Designing a nanobody against an M4 peptidase domain

The target is a peptidase M4 C-terminal domain-containing protein from Actinomycetes.

Target sequence: MHYSSGPLNHWFYLASEGSGAKTVNGVSSNSPTCNNKPVTGAGRDVAAKVWYATLTNELTSRSGYAEAREGAIRQAKAIYGKGSAQCTSVAAAFDGIAVPAGTQTCSN

Starting nanobody, numbered sequentially along its chain: EVQLVESGGGLVQAGGSLRLFCAASGFTSDDYTIAWLRQAPGKRREWVALIDIDGDTYYADSVKDRFTISRDNAKNTVSLQMNSLKPEDTAIYFCARLSQFFRLLWGQGTQVTVSS

Folding the sequences together gives this model.
């Protein structure tokens, strides 16, 4: 199976590799977005670092998509800075899996 | 009932090795991302290692090349092999299951103490 098997894996792929048809580690894949907008990936190490900081510092047993997005953007800003390309990729990946923006943006 | 139960913790000398286990019940562990996290006394919790549903593994820089996460589907367990242990690895180690819907389930933790 060469596509993401759920929303978390889809987000991770978009944030790391971006959208569209690609060959990753010798495997062809296509990762579309729900909003028909492209995502520029920030690389696997960036996506992983943001995600694990979010897992560690932000998520609880009661978290859902909205809390994951808010936490991930907060963590991306903490690690890479407001307005960073890395934060932009994280946010665009959430847009790409149809998780609406909350109060956290890459500018604030 | 859905549970994660950690085991394998204990006291070990610096430079030694331990293997931790995370036993999953009520679900199949390879349907989820499984992570190890740790919390040292007086410090914030930090992630350590993770194995995703595709079997890809990721490590915090502080443990890379010393720790290995692996999944045993026949036993429905995830393990953490810890080599070249240092006193700064002393912590309570937790496993966590992360659903594709960003929901988190924690185990109770197992203590690892590394003496100098």
């Amino acid at each position: 199976m060469h596509y993401s098997s759920g929303p978390l894996n889809h987000w991770f792929y978009l944030a790391s590799e971006g959208s569209g048809a690609k060959t990753v580690n010798g495997v062809s894949s296509n990762s579309p977005t729900c909003n028909n907008k492209p995502v520029t990936g920030a690389g696997r190490d960036v996506a992983a670092k943001v995600w694990y900081a979010t897992l560690t510092n932000e998520l609880t047993s009661r978290s859902g998509y909205a809390e994951a997005r808010e936490g991930a953007i907060r963590q991306a800003k903490a690690i890479y800075g407001k307005g960073s390309a890395q934060c932009t990729s994280v946010a665009a990946a959430f847009d790409g899996i149809a998780v609406p923006a909350g109060t956290q943006t890459c500018s604030n | 009932e859905v549970q994660l139960v950690e085991s394998g913790g204990g006291l070990v000398q610096a430079g030694g090795s331990l293997r931790l286990f995370c036993a999953a019940s009520g679900f199949t562990s390879d349907d989820y991302t499984i992570a190890w996290l740790r919390q040292a006394p007086g410090k914030r919790r930090e992630w350590v290692a993770l194995i995703d549903i595709d079997g890809d593994t990721y490590y915090a820089d502080s443990v890379k090349d010393r720790f290995t996460i692996s999944r045993d589907n026949a036993k429905n367990t995830v393990s953490l092999q810890m080599n070249s242990l240092k006193p700064e690895d002393t912590a309570i180690y937790f496993c966590a299951r992360l659903s594709q819907f960003f929901r988190l389930l924690w185990g109770q933790g197992t203590q690892v103490t590394v003496s100098s």

All structures and binding changes described here are predicted by computer, and none has been measured.

1. What do T33M, L98N and F101R do to the starting nanobody? Computed binding goes up, and this candidate becomes the reference, the design to build on and compare against. Where T33 had no steady contact, the longer M33 reaches the target's hydrophobic L8, F12 and W51. N98 stays against target L8 and adds a hydrogen bond to target N9, while R101 gives up most of the old ring's contact with target P7 and Y65. The pose also shifts, trading several other contacts, so no single substitution can take the credit.

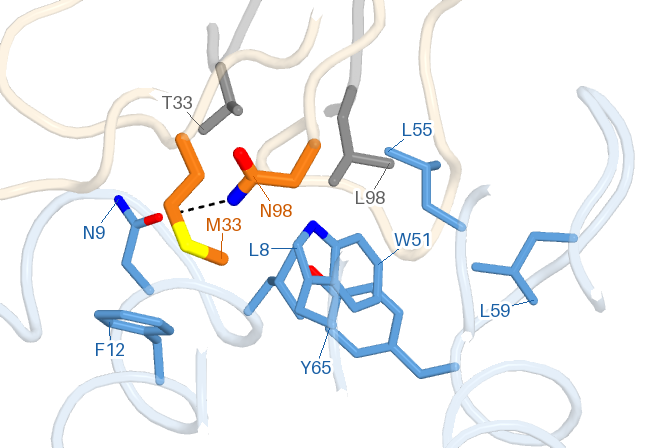
L98N and T33M near target L8, N9, F12 and W51, with old side chains gray, new ones orange and target residues blue. Throughout, dashed lines are the polar contacts of just the one model drawn; the text follows the consensus of the predictions, so the two can differ.

2. How does the reference respond to D31Q and D54N? Computed binding drops sharply, and the candidate cannot be placed reliably on the target. Binder D31 bonded to target S5 and N9 through its backbone, which glutamine also has. Binder D54 formed a salt bridge with target R44, which neutral asparagine cannot, so that lost charge is a plausible cause.

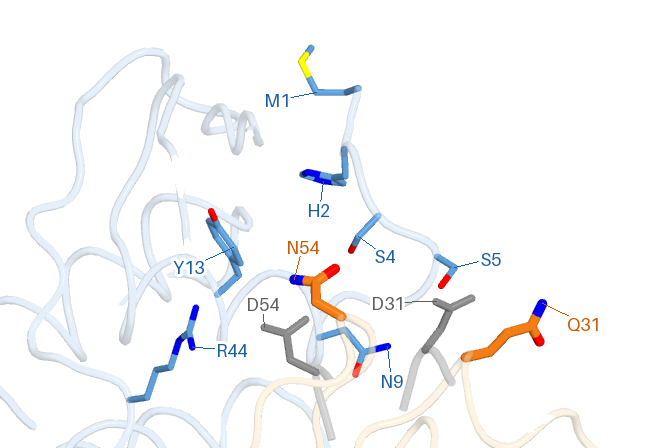
D54N and D31Q with target H2, S5, N9 and R44.

3. What happens with I53P and F102R? Computed binding rises, and both substitutions carry forward. Binder I53 lay against target H2 and N9, whereas the compact proline ring meets target N9, F12 and Y13. In CDR3, R102 leaves target P7 but stays on Y65, adding a backbone hydrogen bond there. The binder's framework W106 also picks up target L59 and T60, so the gain may have several sources.

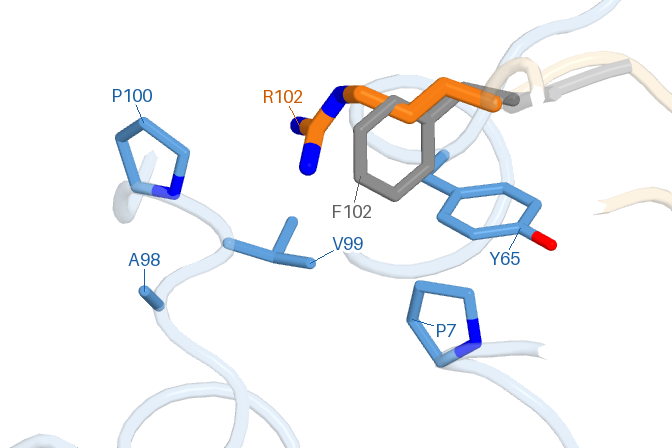
F102R beside target P7 and Y65.

4. What comes of pairing Y58I with N98F? Computed binding goes far down, leaving no trustworthy model of the complex. Binder Y58 rested on target A48, and binder N98 hydrogen-bonded to target N9. Phenylalanine cannot make that side-chain bond and isoleucine lacks tyrosine's reach, so either change could be responsible.

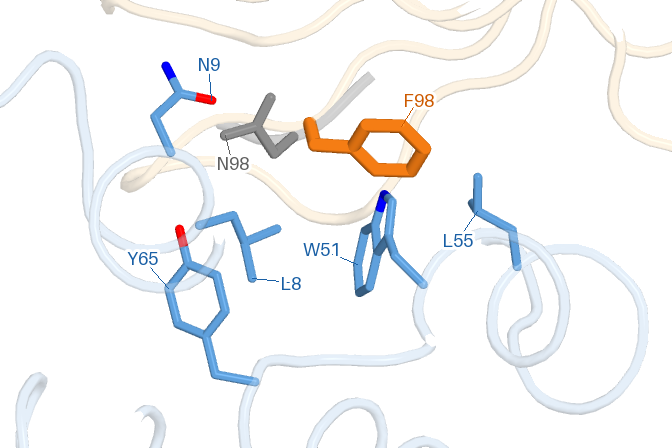
N98F among target L8, N9 and W51.

5. How do D30S, R102F and L104V fare together? They send computed binding steeply down, with no convincing pose. In the reference, D30 touches target S5, R102 lies on target Y65, and L104 meets target W51 and L59. Phenylalanine occupied position 102 in earlier designs, so its effect may depend on its neighbors, but the contacts do not single out a cause.

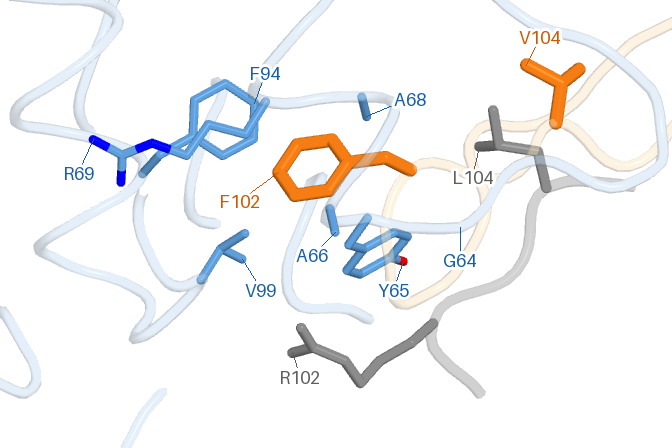
R102F and L104V laid onto the earlier design's pose, near target G64, Y65 and A68.

6. What if L104V comes with M33I instead? Computed binding again falls a long way, and the binding position becomes uncertain. Isoleucine branches close to the backbone and may not reach target L8, F12 and W51 as the flexible methionine does. Valine also shortens the side chain facing target W51 and L59, and this candidate cannot separate the two effects.

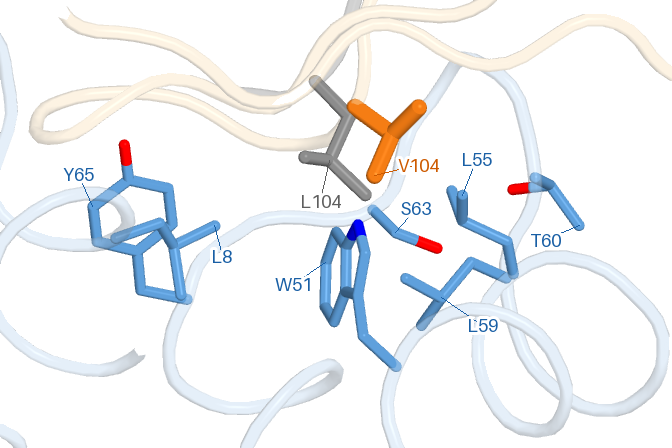
L104V overlaid on the earlier design's pose, with target W51, L55 and L59.

7. Where do Y58T and R102Y take the design? Computed binding is much lower, and no dependable complex emerges. Threonine may be too short to cover target A48 as Y58 did. At binder position 102, a rigid ring replaces the flexible, charged chain that lay along target Y65, which could also matter.

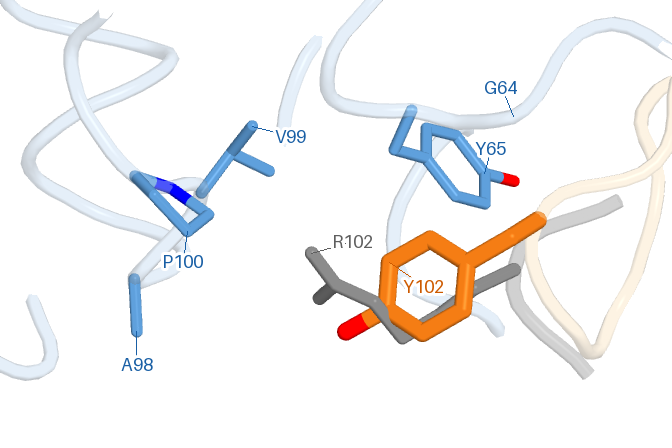
R102Y near target G64 and Y65.

8. What is the effect of D52N and D56N in CDR2? Computed binding plunges, and the nanobody has no clear placement. Both aspartates formed salt bridges with target R44. Asparagine is nearly the same size but neutral, which suggests that charge matters here, though it does not show that both acids are needed.

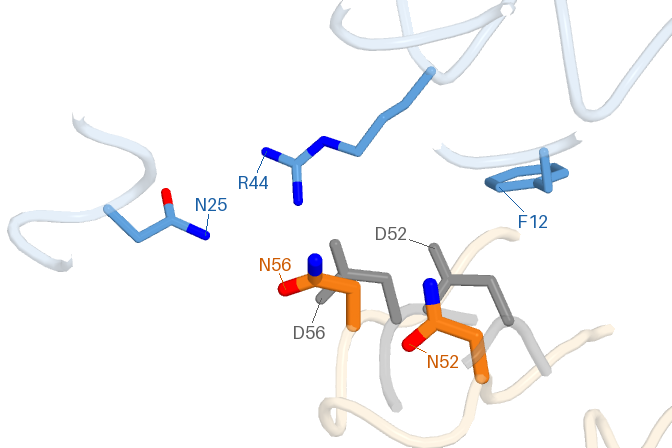
D52N and D56N with target F12, N25 and R44.

9. How about D30N, Y32F and R102G? A large fall in computed binding follows, without a reliable structure to inspect. Binder D30 and Y32 both touched target S5, and phenylalanine lacks the hydroxyl that probably bonded Y32 to its backbone. Glycine removes the side chain resting on target Y65 and may loosen CDR3.

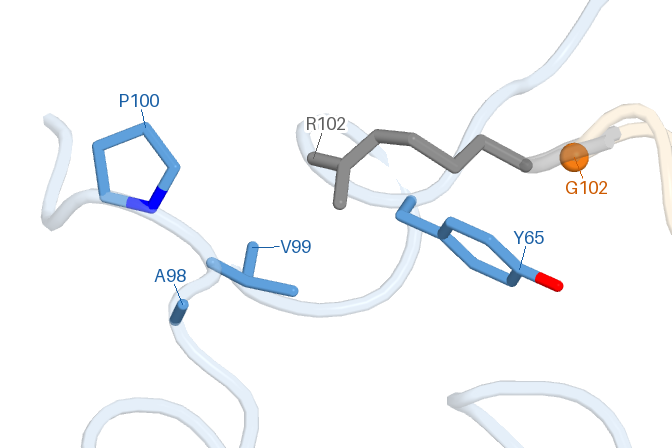
R102G with target Y65, A98, V99 and P100.

10. What do M33I and R103G do as a pair? Computed binding goes down heavily, and the pose is unresolved. Binder R103 only grazed the target loop around S61 and G64, whereas M33 was seated against target L8, F12 and W51. A second loss involving isoleucine casts suspicion on position 33, although glycine's flexibility could contribute.

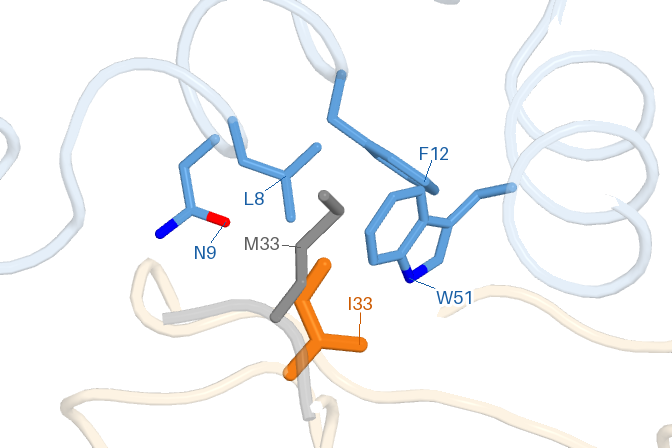
M33I facing target L8, F12 and W51.

11. What changes with D31N and D56Y? Computed binding goes up, making this the new reference. N31 keeps the backbone hydrogen bond to target N9. Y56 exchanges a salt bridge for packing against target R44 and gains a hydrogen bond to target N25. With binder D52 and D54 still supplying negative charge, an aromatic face may serve that arginine better than another acid.

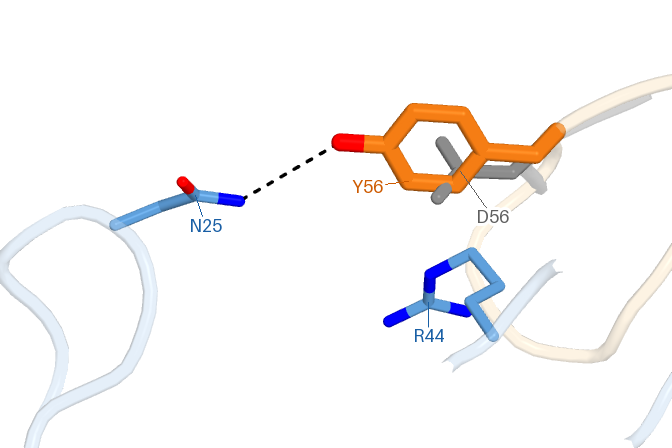
D56Y beside target N25 and R44.

12. How does CDR3 take S99I and Q100N? Computed binding goes down, so neither is kept. Binder S99 had a backbone hydrogen bond to target Y65, but I99 makes no lasting contact. N100 leaves target S5 and only brushes Y65. The bond from binder N98 to target N9 and the packing of R102 on target Y65 also disappear, suggesting a wider disturbance of the loop.

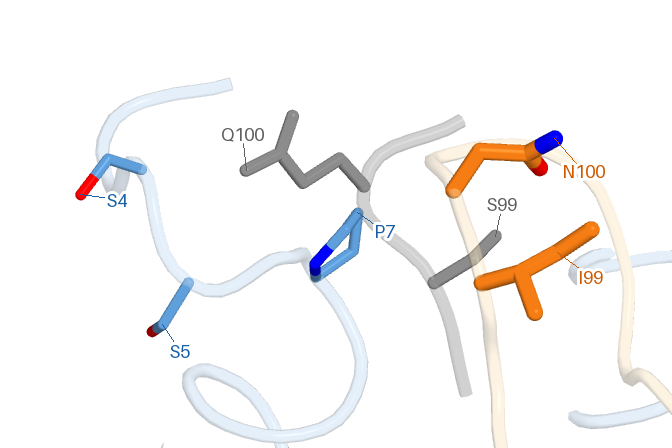
Q100N and S99I near target S4, S5 and P7.

13. What follows from R102Y and R103W? Computed binding falls drastically, with no credible pose. In the reference, R102 lies against target P7 and Y65 and bonds to the backbone of target I97, while R103 hardly engages. Adjacent bulky rings may be hard to fit here, though the lost charges could matter too.

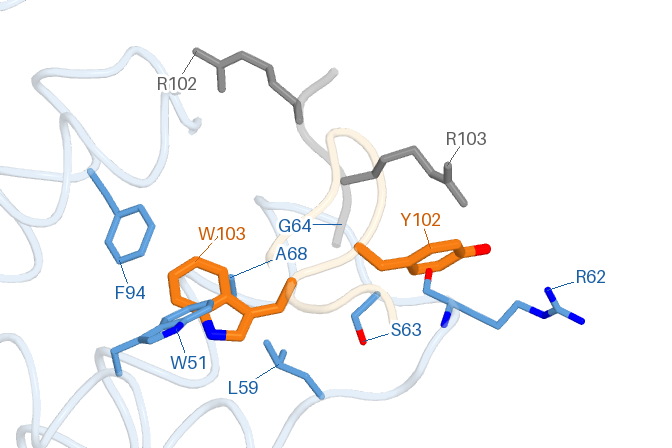
R102Y and R103W placed on the earlier design's pose, with target L59, R62, S63 and G64.

14. And R103A combined with L104V? Computed binding increases, and both join the reference. Where arginine only skimmed target Y65, the small A103 sits against target G64 and Y65. V104 keeps target W51 and trades L59 for L55, and binder Q100 gains a backbone hydrogen bond to target Y65. Smaller side chains may let the loop settle closer, despite some contacts lost elsewhere. Valine is evidently acceptable in this setting, even though it appeared in two poor candidates.

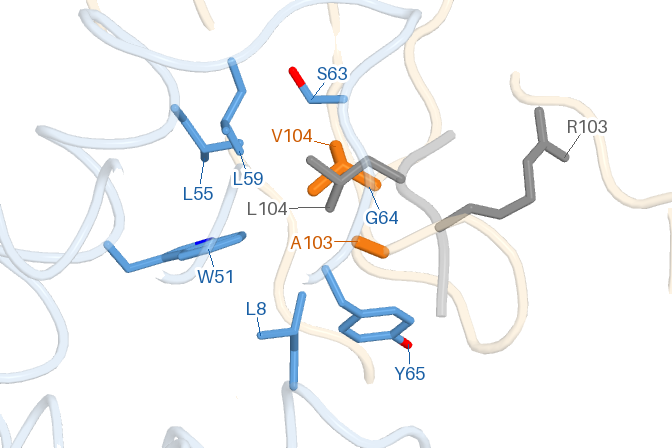
L104V and R103A with target W51, L55, G64 and Y65.

15. What do P53G and Y58W bring? Computed binding stays about level, and the reference stands. W58 extends beyond target A48 to F12 and R44 and hydrogen-bonds to target D45. G53, however, loses proline's hold on target N9 and F12. The gain and loss may cancel, but neither substitution is tested alone.

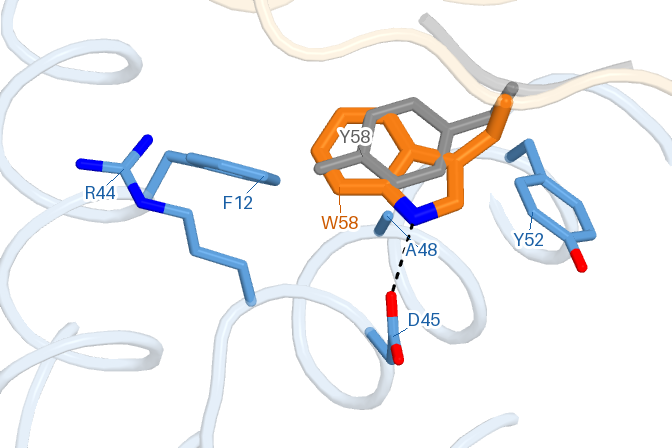
Y58W among target F12, R44, D45 and A48.

16. How does a candidate with D52E, Y58V and R102N compare? Its computed binding is far lower, and its placement is unreliable. Glutamate keeps the charge of D52, but its extra length may spoil the fit against target F12 and R44. Valine removes the ring over target A48. Binder R102 makes only light contact in this reference, so the CDR2 changes look the likelier causes.

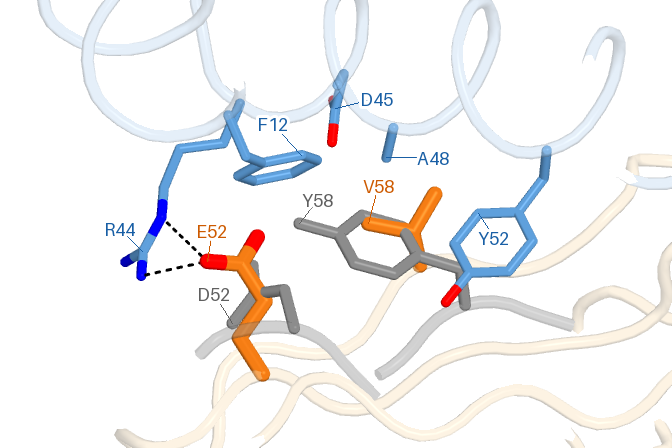
Y58V and D52E near target F12, R44 and A48.

17. What results from Y56V and A103K? Computed binding declines. V56 scarcely reaches target R44, where tyrosine packed, and K103 only skirts the target G64 and Y65 that alanine sat against. Binder Q100 loses its bond to target Y65 and V104 leaves target L55. New contacts from binder P53 and R102 apparently do not compensate.

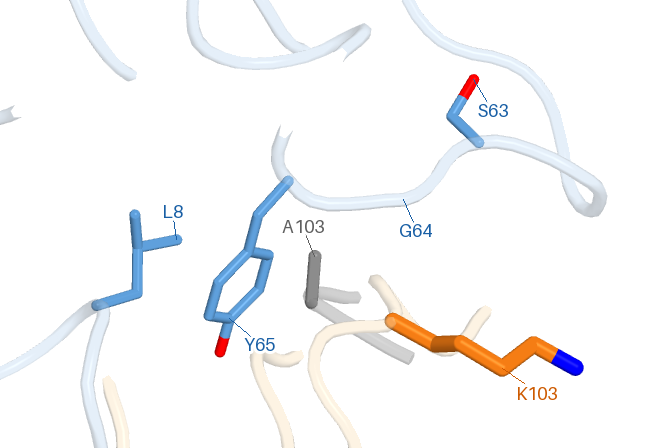
A103K beside target S63, G64 and Y65.

18. What about Y32N, L50M and Y56E? Computed binding is essentially unchanged, so the reference is retained. Binder position 32 is marginal to the interface before and after. M50 adds target Y52 to leucine's contacts with A48 and W51, and E56 lies against target R44 as tyrosine did, without a salt bridge. These largely preserved contacts fit the flat result.

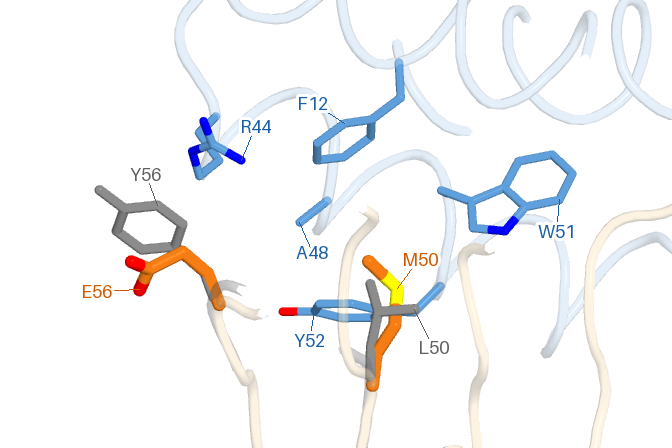
L50M and Y56E with target R44, A48, W51 and Y52.

19. How do M33I, D54E and Y56D play out? Computed binding goes sharply down, and no pose can be trusted. Aspartate at binder position 56 was tolerated in earlier references, while E54 lengthens a side chain that bridged to target R44. Isoleucine again displaces methionine from target L8, F12 and W51, making it a recurring suspect, though never an isolated one.

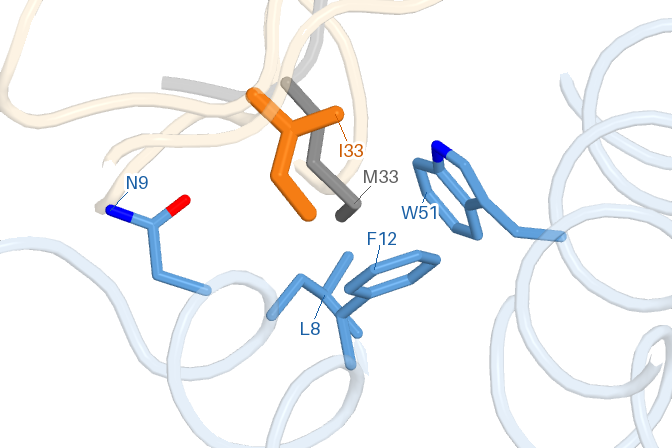
M33I alongside target L8, N9, F12 and W51.

The best design is candidate 14, with computed binding far above the start and a confidently predicted interface. It carries D31N, T33M, I53P, D56Y, L98N, F101R, F102R, R103A and L104V.

Final sequence: EVQLVESGGGLVQAGGSLRLFCAASGFTSDNYMIAWLRQAPGKRREWVALIDPDGYTYYADSVKDRFTISRDNAKNTVSLQMNSLKPEDTAIYFCARNSQRRAVLWGQGTQVTVSS

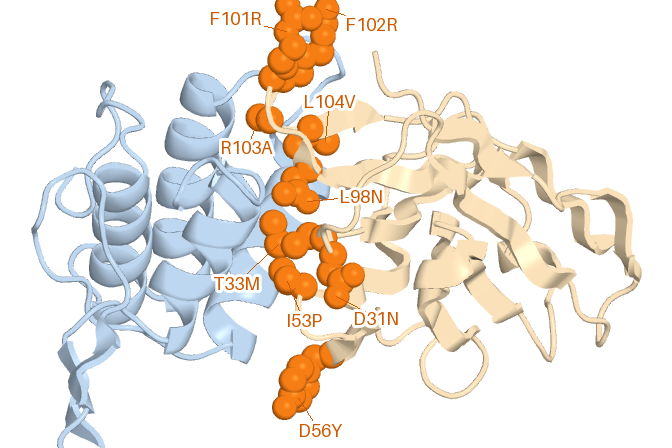
The final complex, with the target pale blue, the binder pale orange and side chains that differ from the start as orange spheres.

What does this target want from a binder? Because substitutions came in groups, preferences at single positions are inferences. The predictions favor hydrophobic cover for the target's helices: a long, flexible methionine at binder position 33 against target L8, F12 and W51, proline at 53, leucine or methionine at 50, and an aromatic ring at 58. The binder's framework L37, R45, W47 and W106 extend the interface across target Y52, L55, T56 and the following loop.

Around target R44, the predictions favor aspartates at binder positions 52 and 54, with tyrosine at 56, where glutamate also seems tolerated. In CDR3, they favor N98 for its hydrogen bond to target N9, S99 and Q100 for backbone bonds to target Y65, and the small pair A103 and V104.

The predictions weigh against neutralizing or lengthening the binder's acids at 52 and 54, isoleucine at 33, short branched residues at 58, phenylalanine at 98, and adding bulky rings at 102 and 103.